Biochemist: How does an antibody grip a surface where acidic and basic side chains lie among exposed hydrophobic ones? That is the problem posed by this dinitrogenase iron-molybdenum cofactor biosynthesis domain-containing protein from Lutibacter.

The target sequence is: MKIAIPTNDRISIAKRTGRAEEFAIYIIEKGEIVALDYQKNTHSHDDGTSEHHHDAHHSHEHGEHNHDELLEIFKDIDVLLVRAIGKHMRATLKKGNINYQLVKIDTISDLIENYLNS

The starting Fv is: VH: QVQLQQSGPRLVRPSQTLSLTCAISGDSDSSVKKYDSWIRQSPSRGLEWLGRTLVDDRVLNDYAVSVKSRITVNPDTSRNQFTLQLNSVTPEDTALYYCARTDRSRDSRSSAFDYWGQGTLVTVSS VL: QSALTQPASVSGSPGQSITISCTGTSSGAGLLNYVSWYQQHPDKAPKVLLYEVSKRPSGVSSRFSGSKSGNTASLTISGLQAEDQADYHCSSERFIPRIVFGGGTKLTVL

The two are predicted to dock like this:
């Protein structure tokens, strides 16, 4: 089982999944973690800051090319854990057939422990 | 150039709170995220990471499971310091306590401890 | 008990190469990931030697090198010198606990 968690600090889950600096990728087998890797998000690489001055209208057909790299990161995961998810990201995940789960726990270590024990 | 200087009591009685302070000087790059940790060392357990804090848009904390119910790590950015509070100590908490700093860059995947304090031997005894 | 296993001691003669192992488990708290190595002389704080398995910080001699294969990381010290006599600790980033250390290895230079 492969779980992805967006993060900017490796302590907490990032609130803006598409702009997260990295994704923590956990591989879990028989209720135990067997691998952890961090994959860089090339979309966050573009500006070096969290702020873009483009409008909210990047969801048309050409905007889908901006999310193809995210779908490549997610193509083999079983679930993406998110604090919040906007309409554009939700549509992108649905297009890629990527499962997600809303979570309220902020700290990655607590989130994974709670997930493993549930 | 970064230097970590520890202070705090060296003797603590059982059931009391162990409190230590780490003062940081020489930090020249505010654009790099910095994680400030407490680590302890004893002959029976070796080096043991206890927890860390990160000050970004907010204070974030991450604690070892073994001490999570008793530990607090508090940053004090106005004094460039951070503290350890470990509640309800027992003689098993007797150890050499270190503060340490991890400088994380966007290209680093490591949680290595780049800078260490001098260490404070804390004895928990009646 | 440490989740990462190191030999309790190793020894070597000046000019030789020695290797210190750090072995994790296939899963859980002992699983190796991003491995770091620390040198600790008596009565001194640890000092980072390597991070991310094999990367050396500025100021660390190229005599120190690192590798990882499966669940075993290795620190190699070439051209052994008397000043290398110290304790050596491996660590790995995990998720629970976040960071784990090996039990340490005492290196004696004969």
């Amino acid at each position: 089982m492969k779980i992805a968690i967006p993060t900017n600090d490796r302590i907490s889950i990032a609130k803006r999944t598409g702009r997260a600096e990295e994704f923590a990728i956990y591989i879990i087998e028989k209720g135990e973690i067997v691998a952890l890797d961090y994959q860089k998000n090339t979309h966050s690489h573009d500006d070096g800051t969290s702020e873009h001055h483009h409008d909210a209208h990047h969801s048309h057909e050409h905007g889908e090319h901006n999310h193809d790299e995210l779908l490549e990161i997610f193509k083999d995961i079983d679930v993406l854990l998110v604090r919040a998810i906007g309409k554009h990201m939700r549509a992108t995940l649905k297009k890629g057939n990527i499962n997600y789960q809303l979570v309220k726990i902020d700290t990655i270590s607590d989130l994974i422990e709670n997930y493993l024990n549930s | 150039q970064v230097q970590l200087q520890q202070s705090g009591p060296r003797l603590v009685r059982p059931s009391q709170t162990l409190s230590l302070t780490c003062a940081i000087s020489g930090d020249s790059d505010s654009s790099v995220k910095k994680y400030d940790s407490w680590i302890r060392q004893s002959p029976s357990r070796g080096l043991e990471w206890l927890g860390r804090t990160l000050v970004d848009d907010r204070v974030l904390n991450d604690y070892a499971v073994s001490v999570k119910s008793r530990i607090t790590v508090n940053p004090d950015t106005s004094r460039n310091q951070f503290t350890l509070q470990l509640n309800s100590v027992t003689p098993e908490d007797t150890a050499l306590y270190y503060c340490a700093r991890t400088d994380r860059s966007r290209d680093s995947r490591s949680s290595a401890f780049d800078y260490w304090g001098q260490g404070t031997l804390v004895t928990v005894s009646s | 008990q440490s989740a990462l296993t190191q030999p309790a001691s190793v020894s070597g003669s000046p000019g030789q190469s020695i290797t210190i192992s750090c072995t994790g488990t296939s899963s859980g708290a002992g699983l190796l990931n991003y491995v770091s190595w620390y040198q600790q002389h008596p009565d001194k704080a640890p000092k980072v030697l390597l991070y991310e398995v094999s990367k050396r910080p500025s100021g660390v001699s190229s005599r120190f090198s690192g590798s990882k294969s499966g669940n075993t990381a290795s620190l190699t010290i070439s051209g052994l010198q008397a000043e290398d006599q110290a304790d050596y600790h491996c660590s790995s980033e995990r998720f629970i606990p976040r960071i784990v250390f090996g039990g340490g290895t005492k290196l004696t230079v004969l």

Structural biologist: The structures and binding outcomes here are all computed, and none is measured. Numbering is sequential along each chain. Antibody residues are marked heavy or light; the rest are the target's.

Biochemist: Light F95, in CDR-L3, rests against target Y26, I33, I112 and L116. Would light F95G bind weaker than the start, or stronger?

Structural biologist: Much stronger, by prediction, so it becomes the incumbent. Glycine only grazes Y26 and L36, but light I96 reaches I112 and heavy R106 pairs with E21. Removing the ring may let the antibody settle better.

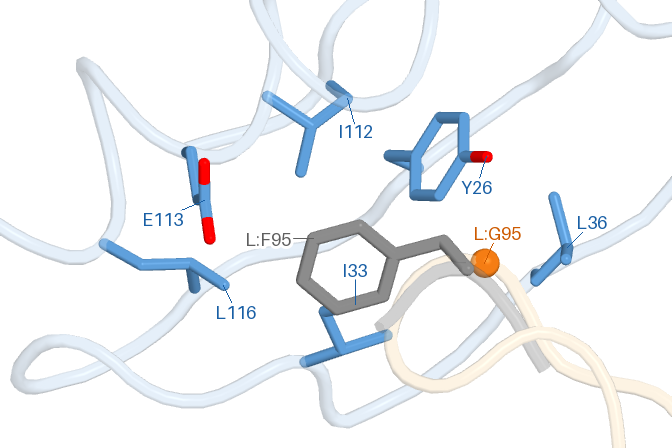
Light F95G near target Y26, I33 and I112, with the old side chain gray, the new residue orange and target residues blue. These views use one predicted model apiece and draw its polar contacts as dashes; some don't hold up in repeat predictions, and the text doesn't count them.

Biochemist: Heavy L60, in CDR-H2, touches D9 and I11. Could heavy L60I cost some grip?

Structural biologist: Yes, the predicted grip loosens. Isoleucine meets S12 and D106 instead, and heavy R104 loses its salt bridge to E22, which may contribute.

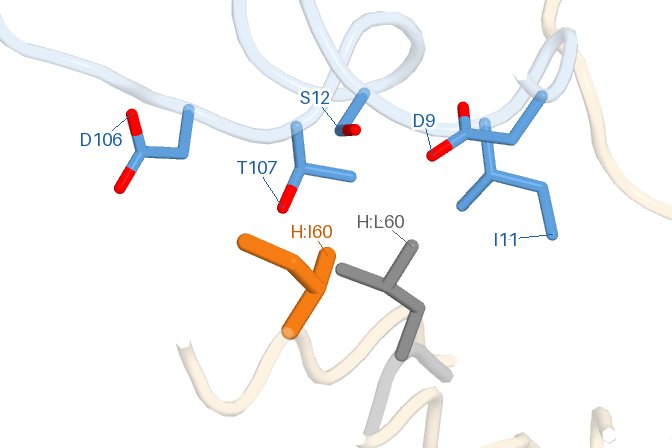
Heavy L60I with target D9, I11, S12 and D106.

Biochemist: Light S27, in CDR-L1, hydrogen-bonds to E32 and touches V34. Is light S27A an improvement or a regression?

Structural biologist: Neither; it is predicted on par, so serine stays. Alanine touches both residues, suggesting the hydrogen bond is dispensable.

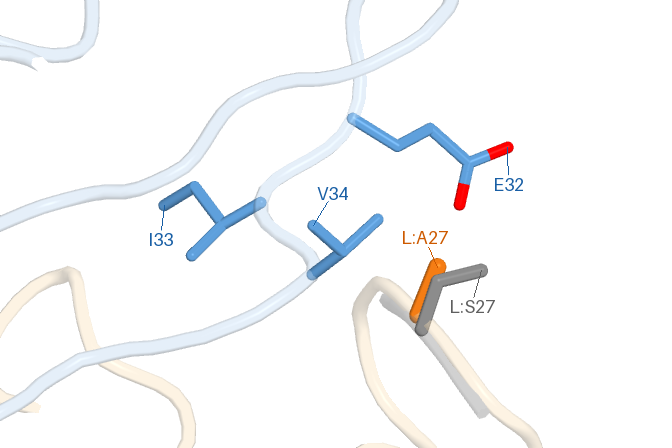
Light S27A with target E32 and V34.

Biochemist: Light G95 just brushes Y26 and L36. Would light G95L bind weaker or stronger?

Structural biologist: Weaker, the prediction says. Leucine contacts Y26, I33, I108, S109 and I112, while light I96 loses the last two. Like phenylalanine, it may keep its neighbour from seating.

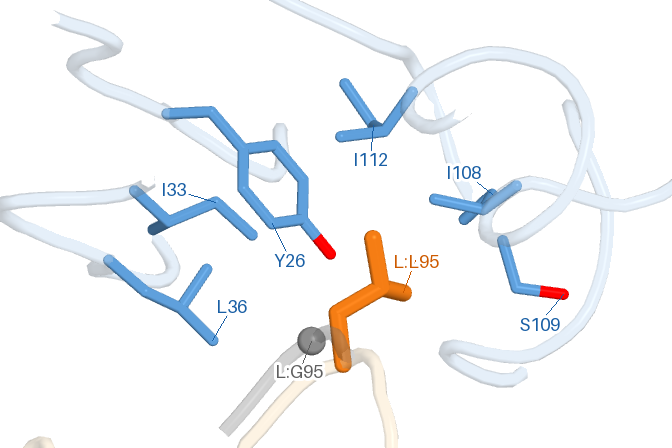
Light G95L with target Y26, I33, S109 and I112.

Biochemist: Heavy S110, in CDR-H3, scarcely reaches R10. Could heavy S110D loosen the hold?

Structural biologist: Yes, the modelled hold loosens. Aspartate gains no salt bridge to R10, and heavy R106 loses E21, so the charge seems to go unrewarded.

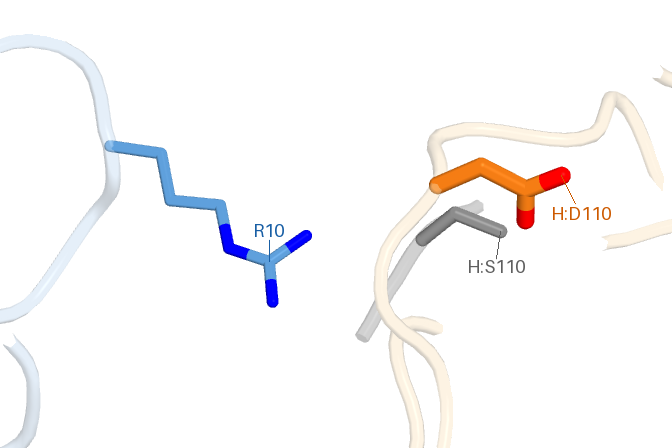
Heavy S110D with target R10.

Biochemist: Heavy Y35, in CDR-H1, hydrogen-bonds to the D9 backbone and leans on I11. Is heavy Y35F an improvement or a regression?

Structural biologist: A large predicted regression. The ring still meets I11, so the missing hydroxyl and its backbone bond are the likely cause.

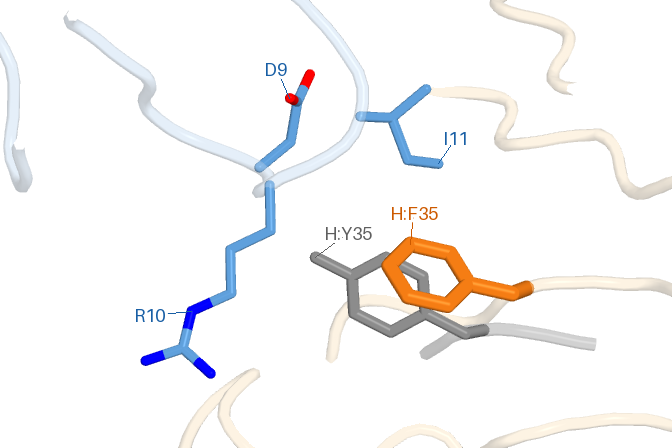
Heavy Y35F with target D9 and I11.

Biochemist: Heavy N61, in CDR-H2, only skims I11. Would heavy N61D bind weaker or stronger?

Structural biologist: Far weaker is the expectation, though no reliable pose emerges, so contacts cannot explain it.

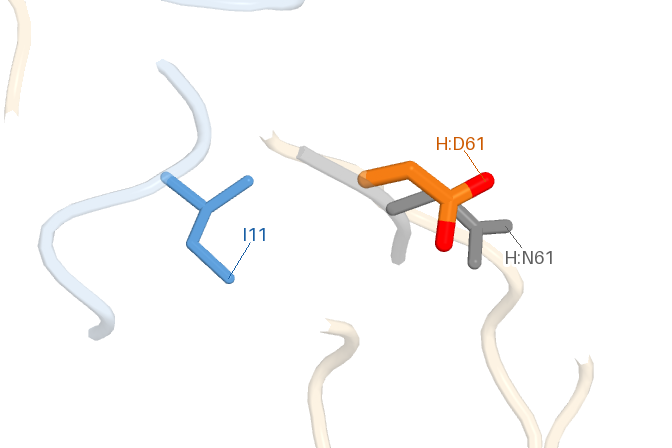
Heavy N61D with target I11.

Biochemist: Heavy L54, also in CDR-H2, sits against I11. Could heavy L54F cost some grip?

Structural biologist: No, the computed grip tightens, and this substitution joins light F95G in the incumbent. Phenylalanine lies against D9 instead. Its flat face may suit that target loop better, even though heavy R106 lets go of E21.

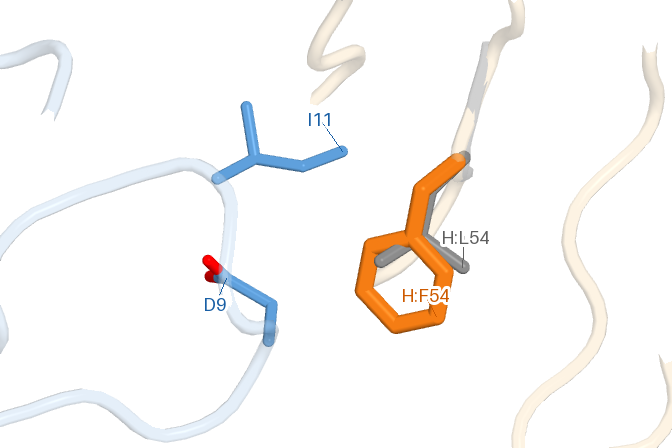
Heavy L54F with target D9 and I11.

Biochemist: Light E93, in CDR-L3, now makes only glancing contact with R10 and Y38. Is light E93S an improvement or a regression?

Structural biologist: A large predicted regression, with no trustworthy pose. Glutamate might help offset the charge of R10, but such slight contacts leave the reason open.

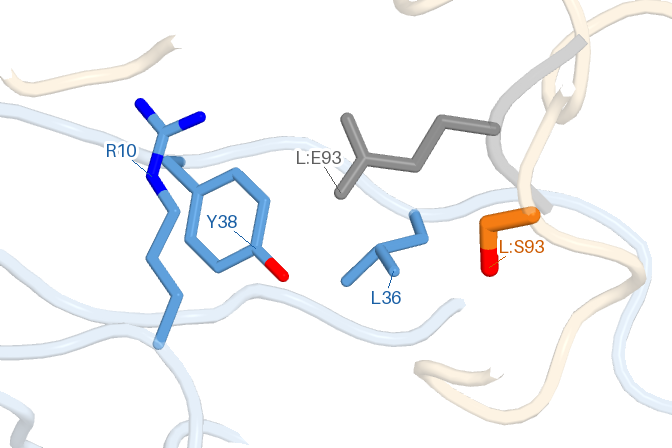
Light E93S with target R10 and Y38.

Biochemist: Heavy L60 now touches D9, I11 and S12. Would heavy L60E bind weaker or stronger?

Structural biologist: Much weaker, as modelled, and its placement is uncertain. A carboxylate plausibly fares poorly beside acidic D9 and hydrophobic I11.

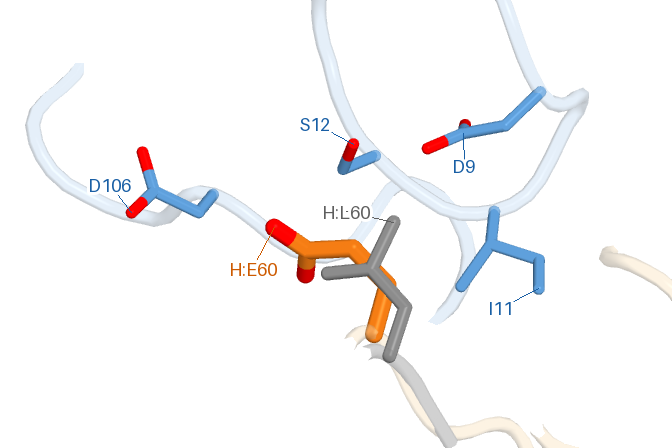
Heavy L60E with target D9, I11 and S12.

Biochemist: Heavy R58, in CDR-H2, hydrogen-bonds to S12 and forms a salt bridge with D106. Could heavy R58E loosen the hold?

Structural biologist: Yes, it is expected to. Glutamate pairs with K15 instead, which apparently does not repay the loss of both arginine contacts.

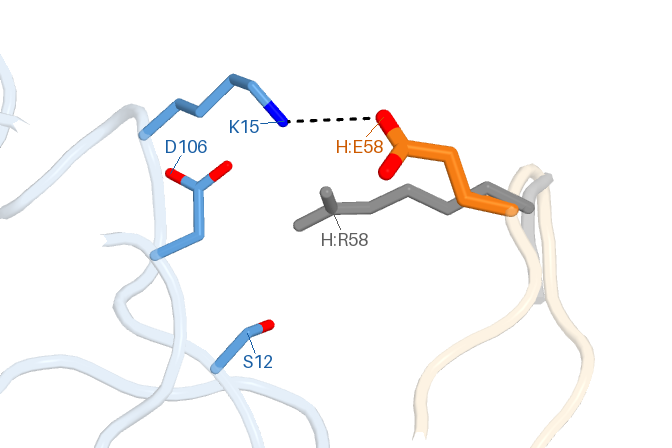
Heavy R58E with target S12, K15 and D106.

Biochemist: Back at heavy L60, against D9, I11 and S12, is heavy L60Y an improvement or a regression?

Structural biologist: A large computed regression, without a dependable pose. Tyrosine may simply be too bulky there.

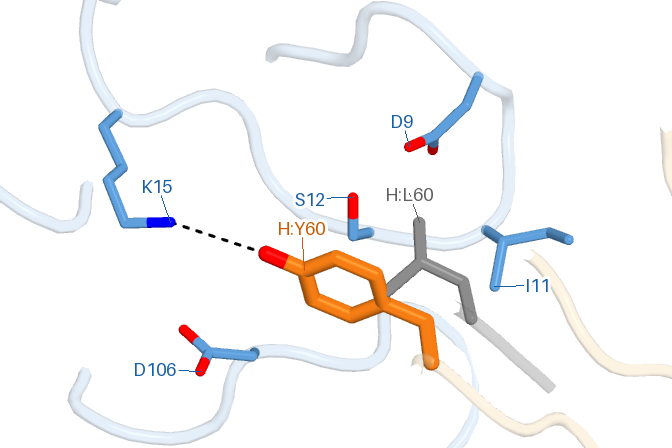
Heavy L60Y with target D9, I11 and S12.

Biochemist: Light Y34, in CDR-L1, hydrogen-bonds to D37 and rests on Y38, both in a target strand. Would light Y34H bind weaker or stronger?

Structural biologist: Weaker, by prediction. Histidine keeps the bond to D37 but loses Y38, suggesting that the larger ring's packing matters.

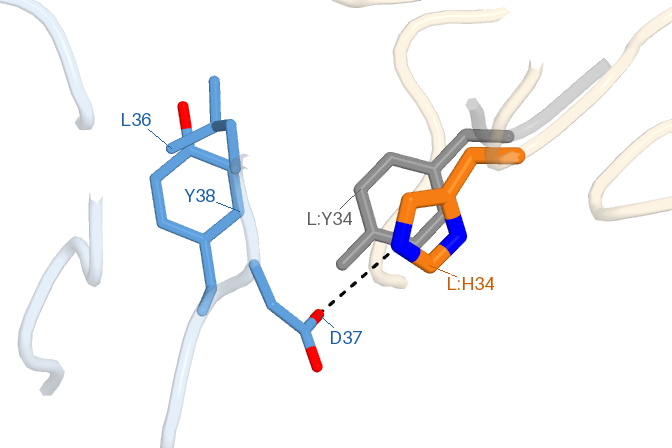
Light Y34H with target D37 and Y38.

Biochemist: Heavy D107, in CDR-H3, forms a salt bridge with K40. Could heavy D107W cost some grip?

Structural biologist: Yes, the predicted grip loosens greatly. Tryptophan spreads across E21, E22 and K40, probably covering charged groups without giving them a partner.

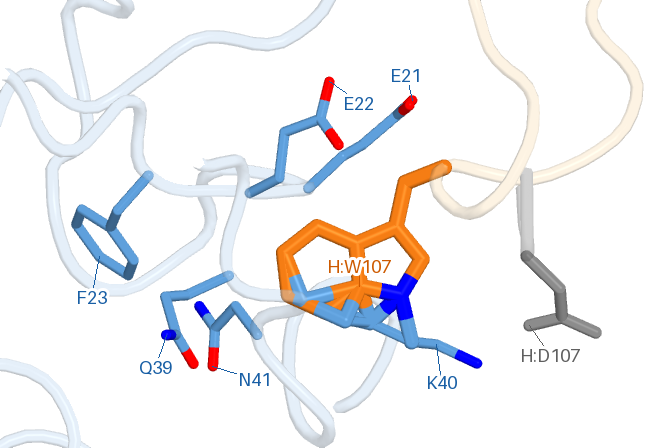
Heavy D107W with target E21, E22 and K40, the old binder laid onto the new pose.

Biochemist: Heavy Y35 still holds the D9 backbone and I11. Is heavy Y35H an improvement or a regression?

Structural biologist: A large regression in the model. Histidine keeps I11, but the backbone bond disappears and the pose shifts. It is probably too short to stand in for the tyrosine hydroxyl.

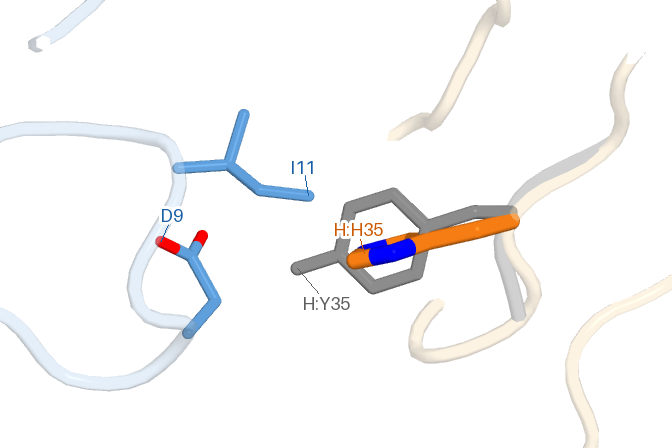
Heavy Y35H with target D9 and I11, the old binder laid onto the new pose.

Biochemist: Would heavy L60V, shortening the side chain against D9, I11 and S12, bind weaker or stronger?

Structural biologist: Probably neither; the predictions are roughly equal, and leucine stays. Valine retains only I11. Isoleucine loses that contact in the earlier incumbent, so it may be the one that counts.

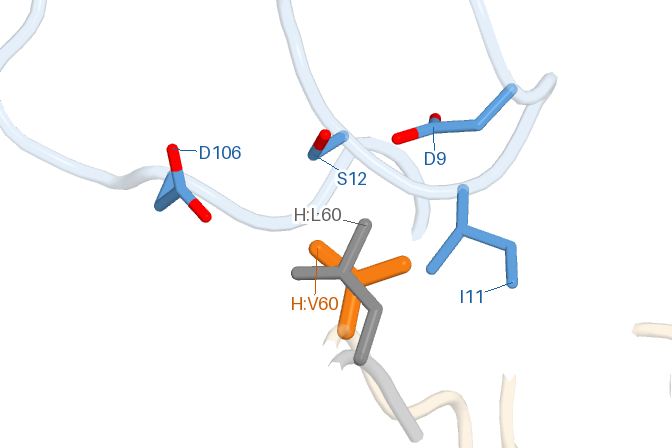
Heavy L60V with target D9, I11 and S12.

Biochemist: Heavy R104, in CDR-H3, pairs with E22 and lies against R10 despite their like charges. Could heavy R104K loosen the hold?

Structural biologist: Yes, the computed hold weakens sharply. Lysine remains near R10 but loses both the packing and the salt bridge, seemingly keeping the repulsion without the compensation.

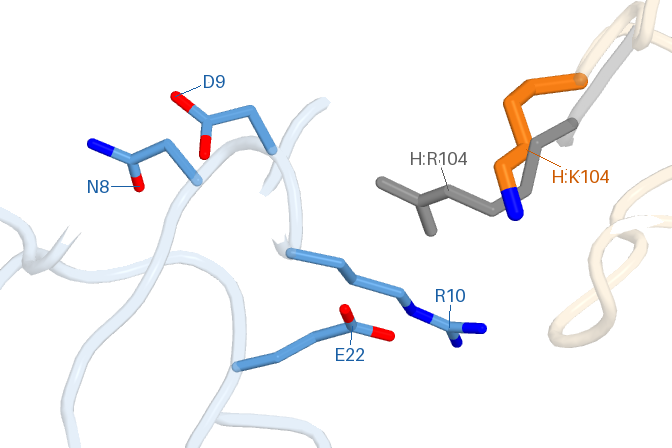
Heavy R104K with target R10 and E22.

Biochemist: Which variant is best overall?

Structural biologist: The one combining light F95G and heavy L54F. It is predicted to bind far better than the start, with moderate confidence in its interface.

Its sequence is: VH: QVQLQQSGPRLVRPSQTLSLTCAISGDSDSSVKKYDSWIRQSPSRGLEWLGRTFVDDRVLNDYAVSVKSRITVNPDTSRNQFTLQLNSVTPEDTALYYCARTDRSRDSRSSAFDYWGQGTLVTVSS VL: QSALTQPASVSGSPGQSITISCTGTSSGAGLLNYVSWYQQHPDKAPKVLLYEVSKRPSGVSSRFSGSKSGNTASLTISGLQAEDQADYHCSSERGIPRIVFGGGTKLTVL

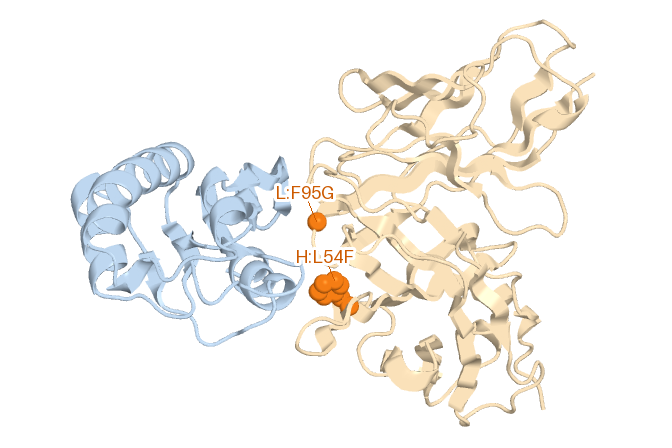
The whole final complex, with the target pale blue, the binder pale orange and side chains that differ from the start as orange spheres.

Biochemist: So what does this target want from a binder?

Structural biologist: Along the target loop from D9 to S12, the predictions favor tyrosine at heavy 35 for its backbone hydrogen bond, phenylalanine at heavy 54, and leucine or valine at heavy 60. They favor matched charges around it: heavy R58 with D106, heavy R104 with E22, and heavy D107 with K40. On the light chain, they prefer tyrosine at 34 against target D37 and Y38, and glycine at 95.

They also favor keeping heavy N61 and light E93, for less clear reasons. They argue against bulky hydrophobic residues at light 95, isoleucine, glutamate or tyrosine at heavy 60, aspartate at heavy 110, and trading the salt bridge at heavy 107 for a large ring.